Fitting an antibody to the arginine-rich face of a DUF3343 protein

Arginine is a demanding side chain to bury. Its charged tip needs polar partners to replace the water it loses, while its flat faces and hydrocarbon stem can rest against nonpolar groups. The target here, a DUF3343 domain-containing protein from unclassified Bacillota (possibly just one domain of it), sets several arginines beside a hydrophobic patch, and an antibody Fv has to accommodate both.

Target sequence: MERYLLVARSITHAQQMMKVLDRAGIRTRVLRASAELTGRGCGYTLEVAERNYAAAIRRLQDAQVEPVKIVRR

Starting Fv: VH: EVQLVESGGGLVQPGGSLRLSCATSGFNFDNFPMSWVRQPPGKALEWLGFIEDEDGGDTTEYSASVKGRFSISRDNSQSILYLQMNTLRAEDSATYYCARGFNSPGGLLYWGQGTSVTVSS VL: DIVMTQSPSSLAVSAGEKVTMSCKSSQSLLDSEIEINLLAWYQQKPGQSPKLLIYWASIRDSGVPDRFTGSGSGTDFTLTINGVQAEDLAVYYCKQDLDPYTFGGGTKLELK

Co-folded model of the target and the binder:
């Protein structure tokens, strides 16, 4: 039950990633993230399941809407 | 393209039962919670309940108006959502929609065309 | 359970006018963990299924025209149509997504 957190630079960036992943049939969950997790101010992340991670990253790369940081948990 | 198609509506007597189906395509059905929403003729939309995705254990939630009488299930192998309606009453007459959200939390992004249910003697 | 109240129940305006409609909830829709107002707006044209317009109180869904603006927070929310067009003839519903889900009673928009 491993998850990846796709860190966004802003809520707008999170929304862009959500749209890309929805079109790809990949569910995300929005989470608030601490400054320690992001390495910057408090922000937002999208949680994706491990089974979807490779596809999610490929789709975000193709759409040029990549996360600023990726955290496994 | 995402498609949702409801079926199974019709005329049923009070106290009867009916099962509605929502056939889905164009997305990974297993990954998304699904909702049922109804609309009586000329009246407002009413959310009835949802079923979680596979990661959420297919758990269900219902509005107070239908809890105990209606049940939601899903067949992930066939990508079909179901609504079992028991002990039907005249006030259950409505168009029934299935709908899919796009994120958790988020709005209901995709809707079917609806199927009509009429409960009358 | 969260009660959603929309006003007015209907209104009629001329094309090109600015329209506002209200949606009020019986308790705050701000999710304390993610700090997002969980309020959506839907448009239902005659004979059609509902269509999502706005989510998270103010974010337009893809393809929704700029004339639609959602605003508000907490318990008070507004949908604004700046320059109503003929194709905007519809009933507009708000829906809370906090616990579990509840629609408002709708606002019917009519064009003169």
């Amino acid at each position: 039950m491993e998850r990846y957190l796709l860190v966004a630079r802003s809520i707008t960036h999170a929304q862009q990633m959500m749209k890309v992943l929805d079109r790809a049939g990949i569910r995300t969950r929005v989470l608030r993230a601490s400054a320690e997790l992001t390495g910057r101010g408090c922000g937002y992340t999208l949680e994706v399941a491990e089974r979807n991670y490779a596809a999610a990253i490929r789709r975000l790369q193709d759409a040029q809407v990549e996360p600023v940081k990726i955290v496994r948990r | 393209e995402v498609q949702l198609v409801e079926s199974g509506g019709g005329l049923v007597q009070p106290g009867g039962s009916l099962r509605l189906s929502c056939a889905t395509s164009g997305f990974n059905f297993d990954n998304f919670p699904m909702s049922w929403v109804r609309q009586p003729p000329g009246k407002a939309l009413e959310w009835l309940g949802f079923i979680e995705d596979e990661d959420g254990g297919d758990t269900t939630e219902y509005s107070a108006s239908v809890k105990g009488r209606f049940s939601i299930s899903r067949d992930n192998s066939q990508s079909i959502l179901y609504l079992q309606m028991n002990t039907l009453r005249a006030e259950d007459s409505a168009t029934y929609y299935c709908a899919r959200g796009f994120n958790s939390p988020g709005g209901l992004l995709y809707w079917g065309q609806g199927t009509s249910v009429t409960v009358s003697s | 359970d969260i009660v959603m109240t929309q006003s007015p129940s209907s209104l009629a305006v001329s094309a090109g006018e600015k329209v506002t409609m209200s949606c009020k909830s019986s308790q705050s829709l701000l999710d304390s963990e993610i700090e997002i107002n969980l309020l959506a707006w839907y448009q239902q044209k005659p004979g059609q299924s509902p269509k999502l317009l706005i989510y998270w109180a103010s974010i337009r869904d893809s393809g929704v025209p700029d004339r639609f603006t959602g605003s508000g927070s907490g318990t008070d929310f507004t949908l604004t149509i700046n320059g109503v067009q003929a194709e905007d003839l519809a009933v507009y519903y708000c829906k809370q997504d906090l616990d579990p889900y509840t629609f408002g009673g709708g606002t019917k928009l009519e064009l003169k």

All structures and binding outcomes here are computer predictions, with no measurement behind them. Antibody residues are marked HC (heavy chain) or LC (light chain), and unmarked residues belong to the target. Numbering runs sequentially along each chain and follows no antibody scheme.

In the starting model, the heavy chain surrounds the loop residue R27 and reaches R3, R51 and D22, while HC S104 pairs with the backbone of T28 and V30. The light chain covers the nonpolar side, around I11, M18, V30 and Y44. Each step mutates the reference, meaning the best design so far, and is compared with it.

1. What happens with HC F32Y + E52D, in CDR-H1 and CDR-H2? The pair underperforms in silico and is dropped. The tyrosine keeps the phenylalanine's packing against G25 and R27 and adds a hydrogen bond to D22, while the shorter acid still forms a salt bridge with R27. These contacts do not explain the loss, and either mutation could be responsible.

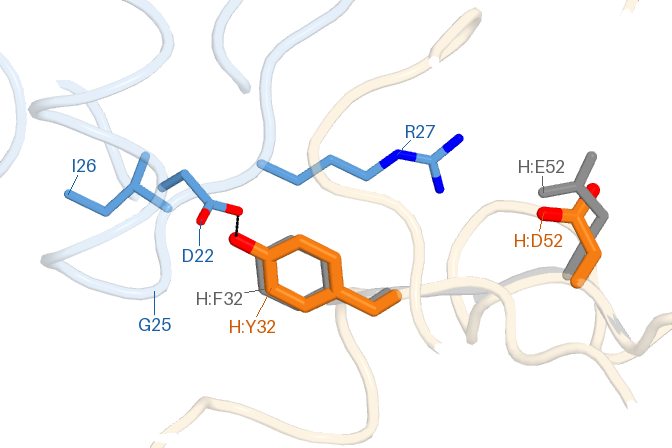
HC F32Y + E52D near D22, G25, I26 and R27, with old side chains in gray, new ones in orange and target residues in blue. Throughout, dashed lines are the polar contacts of just the one model drawn; a bond that most other predictions lack is treated as absent in the text.

2. How does LC W56I fare in CDR-L2? It is predicted to diminish binding, so the tryptophan stays. Its broad ring spans I11, M18 and V30, whereas isoleucine only grazes V30 and Y44. Several heavy-chain contacts disappear too, including the backbone pairing with T28. The patch seems to need a large surface as well as a hydrophobic one.

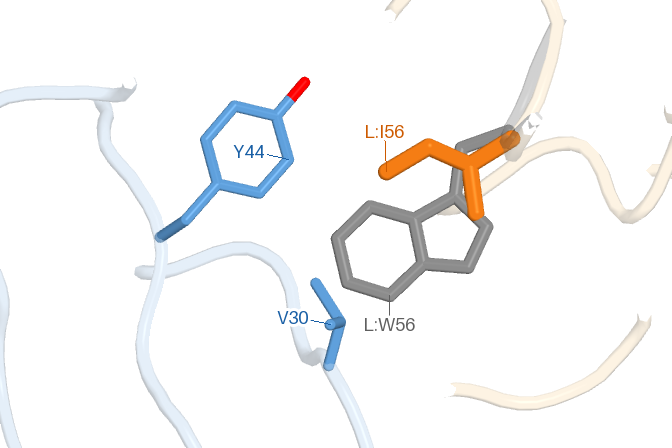
LC W56I near V30 and Y44, with the earlier binder overlaid on the new pose.

3. What does HC S104D do in CDR-H3? It is expected to enhance affinity and becomes the reference. Serine offers R27 a hydrogen bond; aspartate forms salt bridges with both R27 and R29, packs against R29 and preserves the backbone pairing with T28 and V30. Placing a negative charge between two arginines apparently outweighs the loss of hydrogen bonds from CDR-H1 to G25.

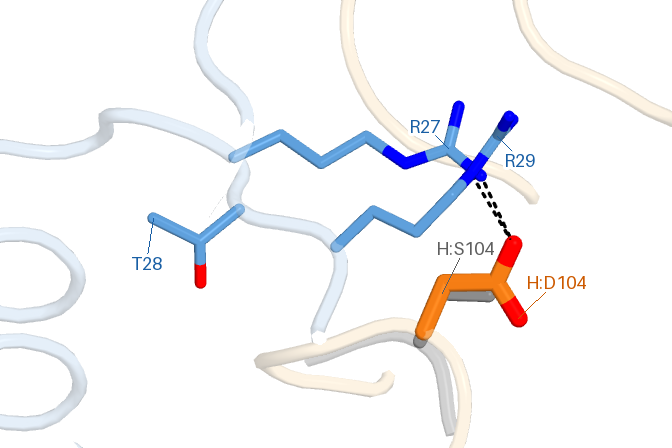
HC S104D beside R27, T28 and R29.

4. What about HC F102L, in the same loop? This mutation underperforms in silico and is set aside. Phenylalanine rests against D22 on a target helix, and leucine touches M18 and K19 as well. Reaching more residues does not help, perhaps because a flat ring fits this surface or supports the loop better than a branched side chain.

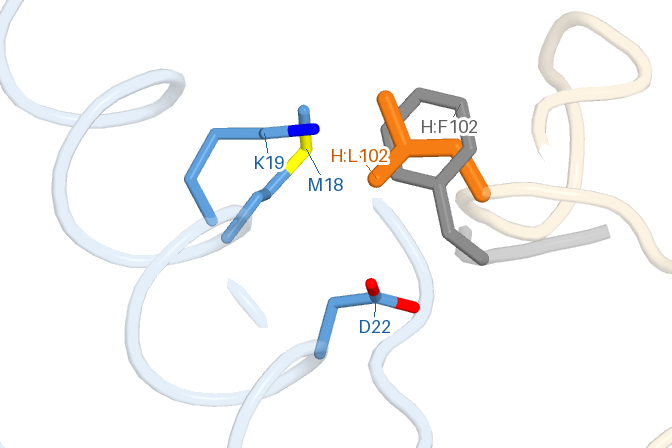
HC F102L with M18, K19 and D22.

5. How does CDR-H1 respond to HC F32E? Predicted binding falls sharply, and the phenylalanine is retained. Its ring lies against G25 and R27, but the glutamate variant cannot be placed with confidence, so its contacts are unknown. An acid near arginine may look attractive, yet this position probably needs the ring's packing.

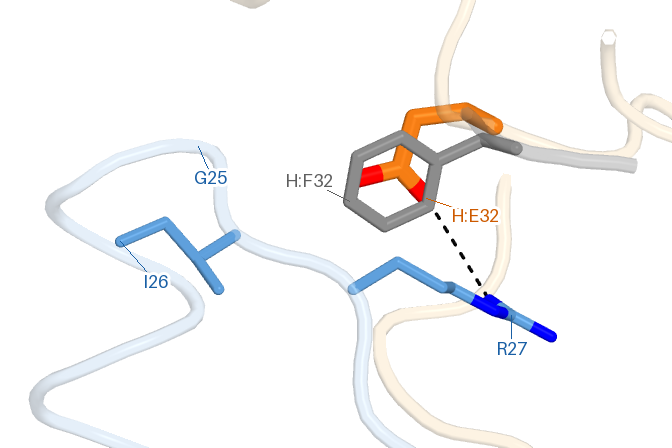
HC F32E with G25, I26 and R27.

6. What comes of HC N31L, one position earlier? It is expected to reduce affinity and is not kept. Asparagine hydrogen bonds to R51, while leucine can only lean against it. Even with a new salt bridge from HC E54 to R51, the trade is unfavorable, suggesting that this position needs a polar partner for the arginine.

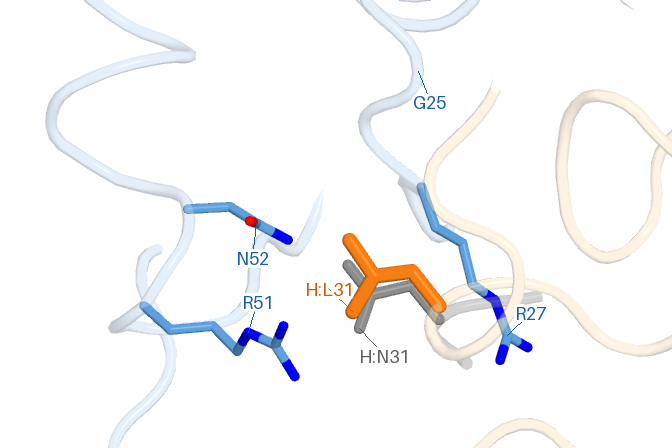
HC N31L with G25, R27, R51 and N52.

7. What follows from HC N103M + LC I59V, in CDR-H3 and CDR-L2? Together they are predicted to diminish binding, and neither is adopted. Methionine keeps the asparagine's contact with M18 but gives up hydrogen bonds to T28 and the R29 backbone. Valine still packs against Q15, as isoleucine does. The missing hydrogen bonds are a plausible cause, though the two mutations cannot be separated.

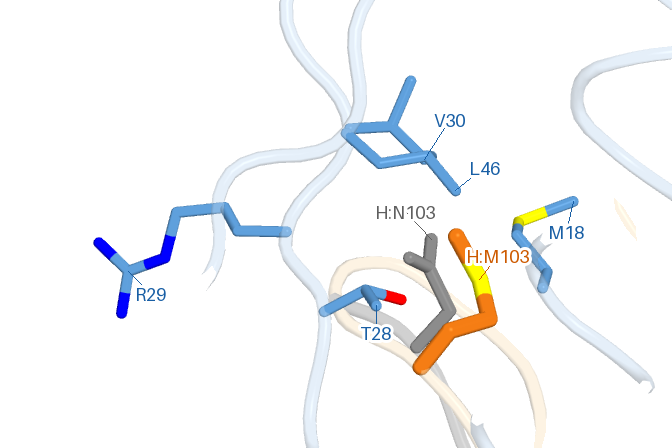
HC N103M with M18, T28, R29, V30 and L46.

8. Does LC S62D, in CDR-L2, make a difference? It leaves predicted binding essentially unchanged, and the reference stands. Serine only brushes K19 and R23, whereas aspartate packs against the first and forms a salt bridge with the second. At the edge of an interface, water may serve these charges about as well as they serve each other.

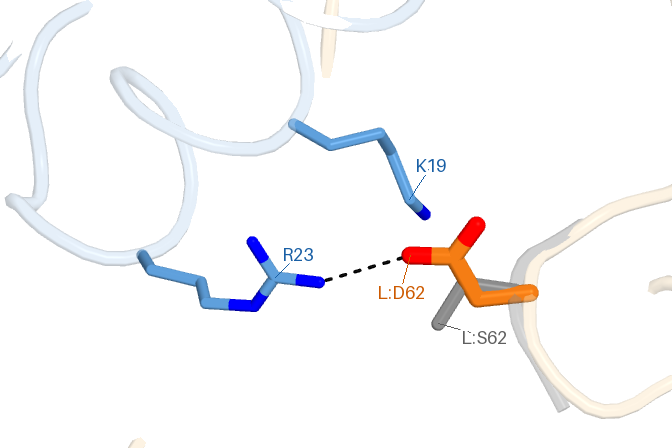
LC S62D near K19 and R23.

9. How does HC D53W + N103F, in CDR-H2 and CDR-H3, compare? It underperforms in silico and is discarded. Tryptophan replaces a salt bridge to R27 with packing, and phenylalanine touches M18 without the asparagine's hydrogen bonds to T28 and R29. Salt bridges from HC D55 to R3 and HC D104 to R29 also go. Added bulk seems poor compensation for polar pairing, although neither mutation can be blamed alone.

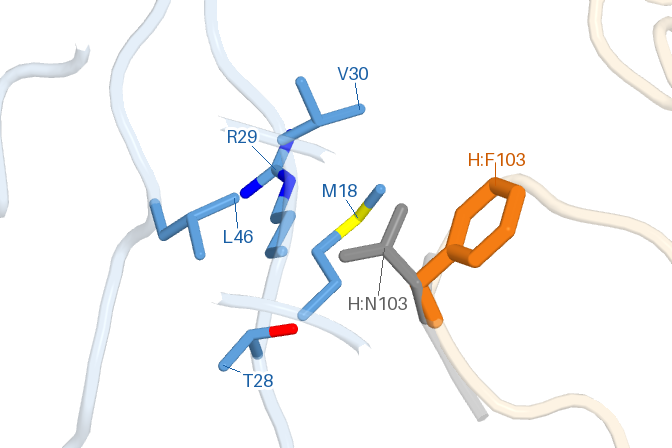
HC N103F with M18, T28, R29, V30 and L46.

10. What is the effect of HC E52I in CDR-H2? It is expected to reduce affinity severely, so the glutamate remains. The model finds no reliable arrangement for the mutant complex. Glutamate makes only marginal contact with R27 in the current reference, too little to explain such a drop. It does form a salt bridge there in the starting model, and it may help shape the loop or balance the local charge.

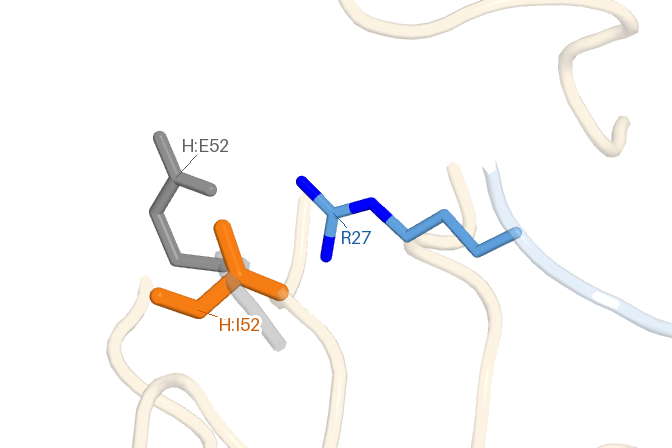
HC E52I near R27.

11. Where does HC F27M + R100P, in CDR-H1 and CDR-H3, lead? The pair underperforms badly in silico and is rejected. The resulting pose is too uncertain to interpret. In the reference, HC F27 has no consistent target contact, while HC R100 forms a salt bridge with D22. Proline removes that charge and restricts the backbone, but the methionine could also disturb the antibody's own packing.

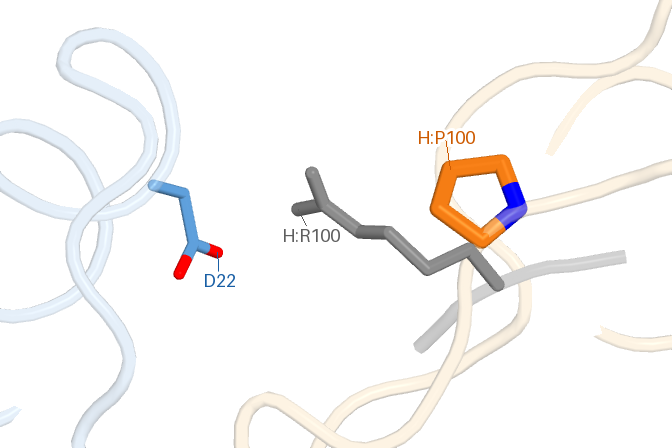
HC R100P near D22.

12. What does HC G56Y + L108F bring to CDR-H2 and CDR-H3? The combination is predicted to boost binding, and both mutations enter the reference. Where glycine has no lasting contact, tyrosine packs against R3 and R27 and hydrogen bonds to E47. A ring with a polar tip suits such surroundings. HC 108 makes no steady target contact with either side chain, but an indirect contribution cannot be excluded. Elsewhere, CDR-H1 gains polar links to R51 and N52, while the salt bridges from HC D55 to R3 and HC D104 to R29 are lost.

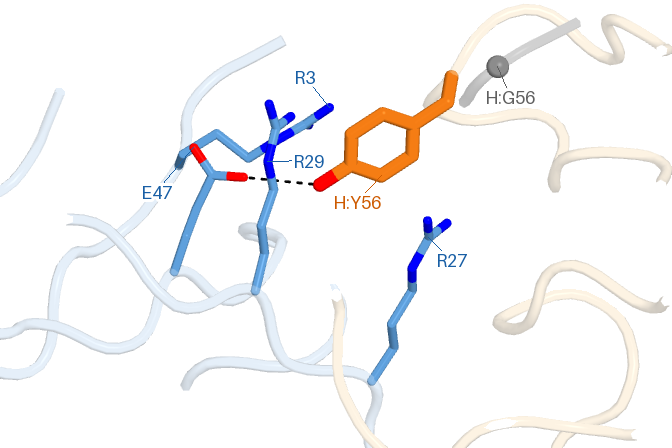
HC G56Y with R3, R27, R29 and E47.

13. What happens under HC D104S + LC I59L? Affinity is expected to fall, and the reference is kept. Serine retains the backbone pairing with T28 and V30 but loses the aspartate's salt bridge to R27 and its packing against R29. Leucine has only a faint contact with Q15, where isoleucine packs. Both changes may matter, though the result agrees with step 3, which tests HC 104 alone.

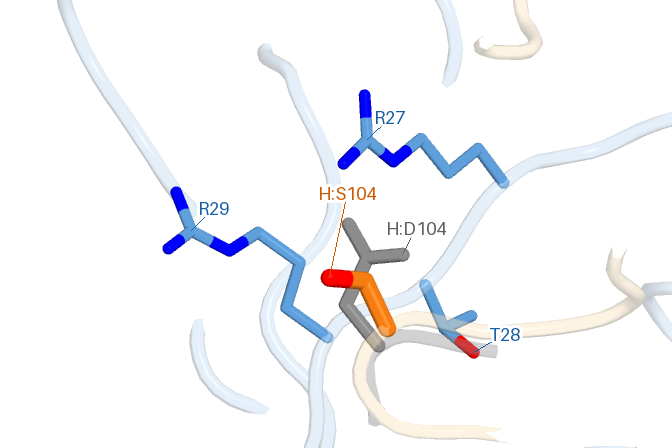
HC D104S beside R27, T28 and R29.

14. How does HC F102L behave in this updated background? It underperforms in silico and is left out. Leucine adds M18 to the phenylalanine's contact with D22, and the light chain gains some packing against M18 and V30. However, HC D30 loses its salt bridge to R51, and CDR-L2 loses contacts with Q15 and K19. The substitution may subtly shift how the Fv sits.

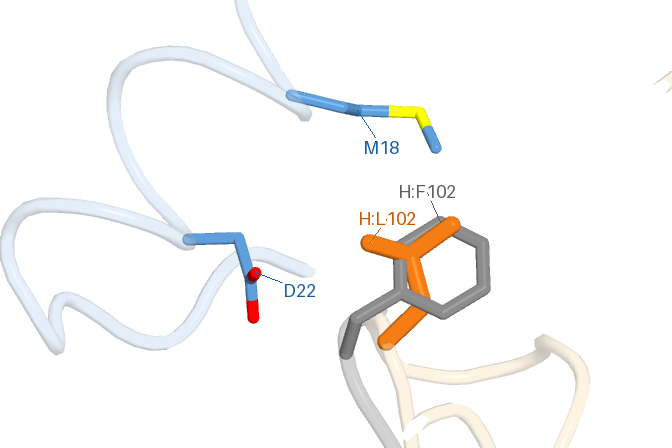
HC F102L with M18 and D22.

15. And HC F102P, at the same position? It is predicted to diminish binding greatly and is not carried forward. Proline gives up the contact with D22 and scarcely reaches R27, while neighboring HC N103 comes away from M18. Removing the aromatic ring and constraining the backbone probably distorts this stretch of CDR-H3.

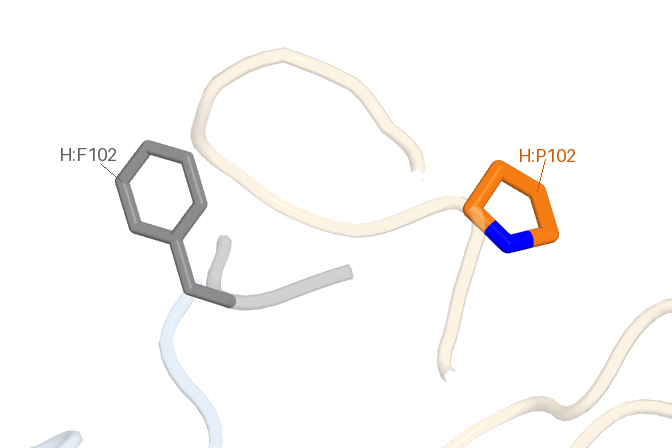
HC F102P, with the earlier binder overlaid on the new pose.

16. What do LC I34L + Y55F, in CDR-L1 and the framework, change? The pair performs about as well as the reference in silico and does not replace it. Leucine keeps the isoleucine's packing against V30 and L31 and the backbone hydrogen bond to Y44, adding another to R32. At LC 55, tyrosine skims Q15 and M18, and phenylalanine skims only M18. A few contacts lapse elsewhere, but these conservative swaps appear tolerated together.

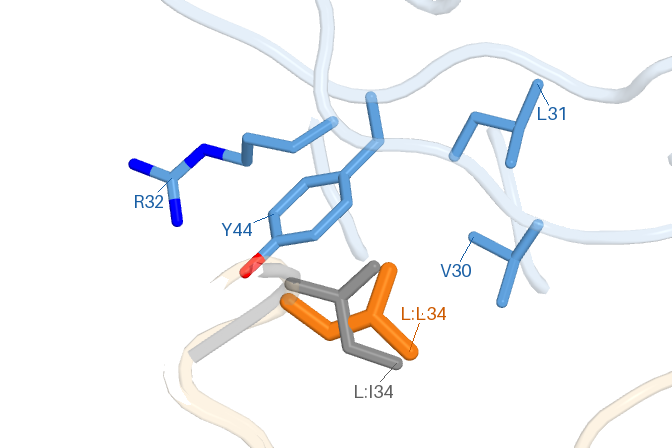
LC I34L with V30, L31, R32 and Y44.

17. How does HC N31D fare in CDR-H1? It outperforms the reference in silico and takes its place. Aspartate turns the hydrogen bond with R51 into a salt bridge, keeps the hydrogen bond to N52 and adds a backbone hydrogen bond with R27. HC D30 gives up its own bridge to R51, while HC F27 and HC N28 settle against G25. Set beside the leucine of step 6, this suggests that a short, negatively charged side chain suits the position.

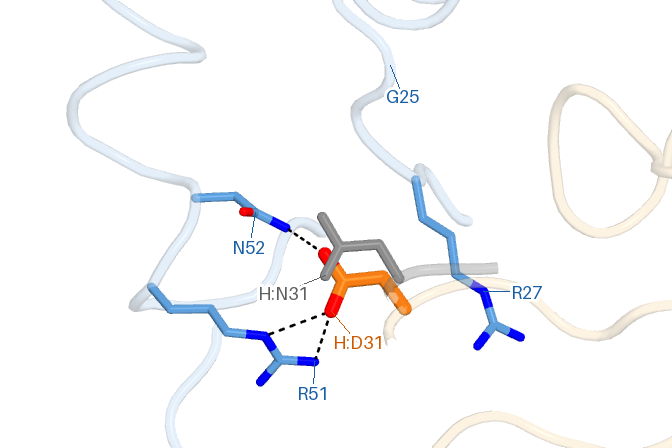
HC N31D with G25, R27, R51 and N52.

18. What does HC F102L do alongside that aspartate? Once more it is expected to reduce affinity, and the phenylalanine stays. Leucine touches M18, K19 and D22, against the ring's D22 alone, and LC Y55 gains packing against M18. The contacts do not account for the loss, but the same result in each background points to a consistent preference for the ring.

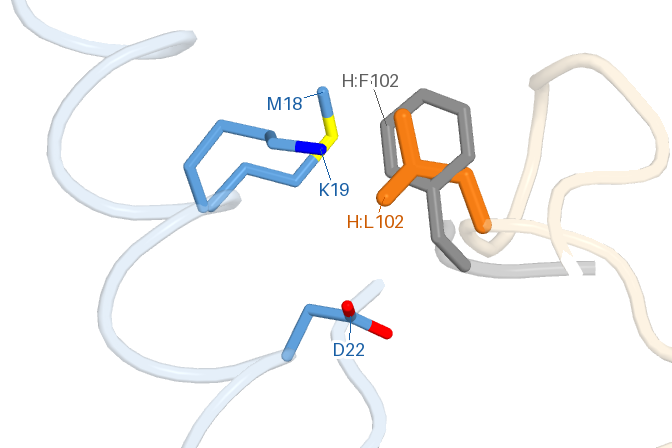
HC F102L with M18, K19 and D22.

The best design is the one from step 17, carrying HC N31D + G56Y + S104D + L108F. It far outperforms the starting Fv in silico, and its interface is modelled with confidence.

Final Fv: VH: EVQLVESGGGLVQPGGSLRLSCATSGFNFDDFPMSWVRQPPGKALEWLGFIEDEDYGDTTEYSASVKGRFSISRDNSQSILYLQMNTLRAEDSATYYCARGFNDPGGFLYWGQGTSVTVSS VL: DIVMTQSPSSLAVSAGEKVTMSCKSSQSLLDSEIEINLLAWYQQKPGQSPKLLIYWASIRDSGVPDRFTGSGSGTDFTLTINGVQAEDLAVYYCKQDLDPYTFGGGTKLELK

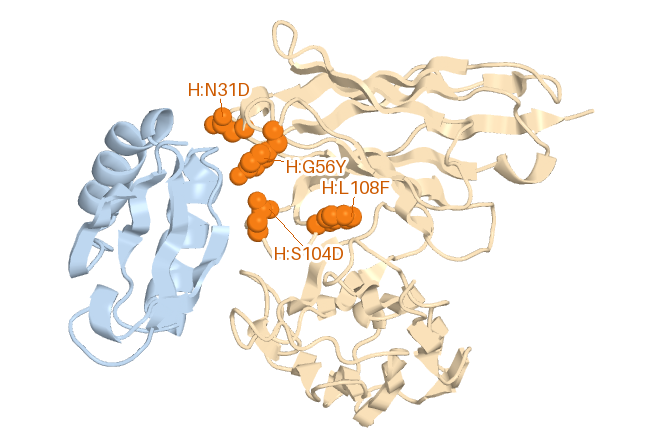
The whole final complex, with the target in pale blue, the binder in pale orange and side chains that differ from the start as orange spheres.

What does this target want from a binder? The predictions favor well-placed acids around its arginines: HC E52, HC D53 and HC D104 at R27, HC D31 at R51, and HC D55 at R3 and R51. The aspartates at HC 31 and HC 104 each improve predicted binding on their own. They also favor keeping the backbone pairing of HC 104 with T28 and V30, a small polar residue at HC 103 and the arginine at HC 100 opposite D22, though the last two are only changed in pairs.

Aromatic rings are favored at HC 32 against the G25 to R27 loop, at HC 102 against D22 and at LC 56 over I11, M18 and V30. HC Y56 and HC F108 earn their place jointly, with the tyrosine resting against M1 in the final model. The changes to avoid are replacing the rings at HC 32, HC 102 or LC 56 with non-aromatic side chains, trading polar partners of the target for hydrophobic ones, and putting proline at HC 102 or, less certainly, HC 100. Charge is predicted to help only in the right place: an acid is costly at HC 32 and makes no clear difference at LC 62.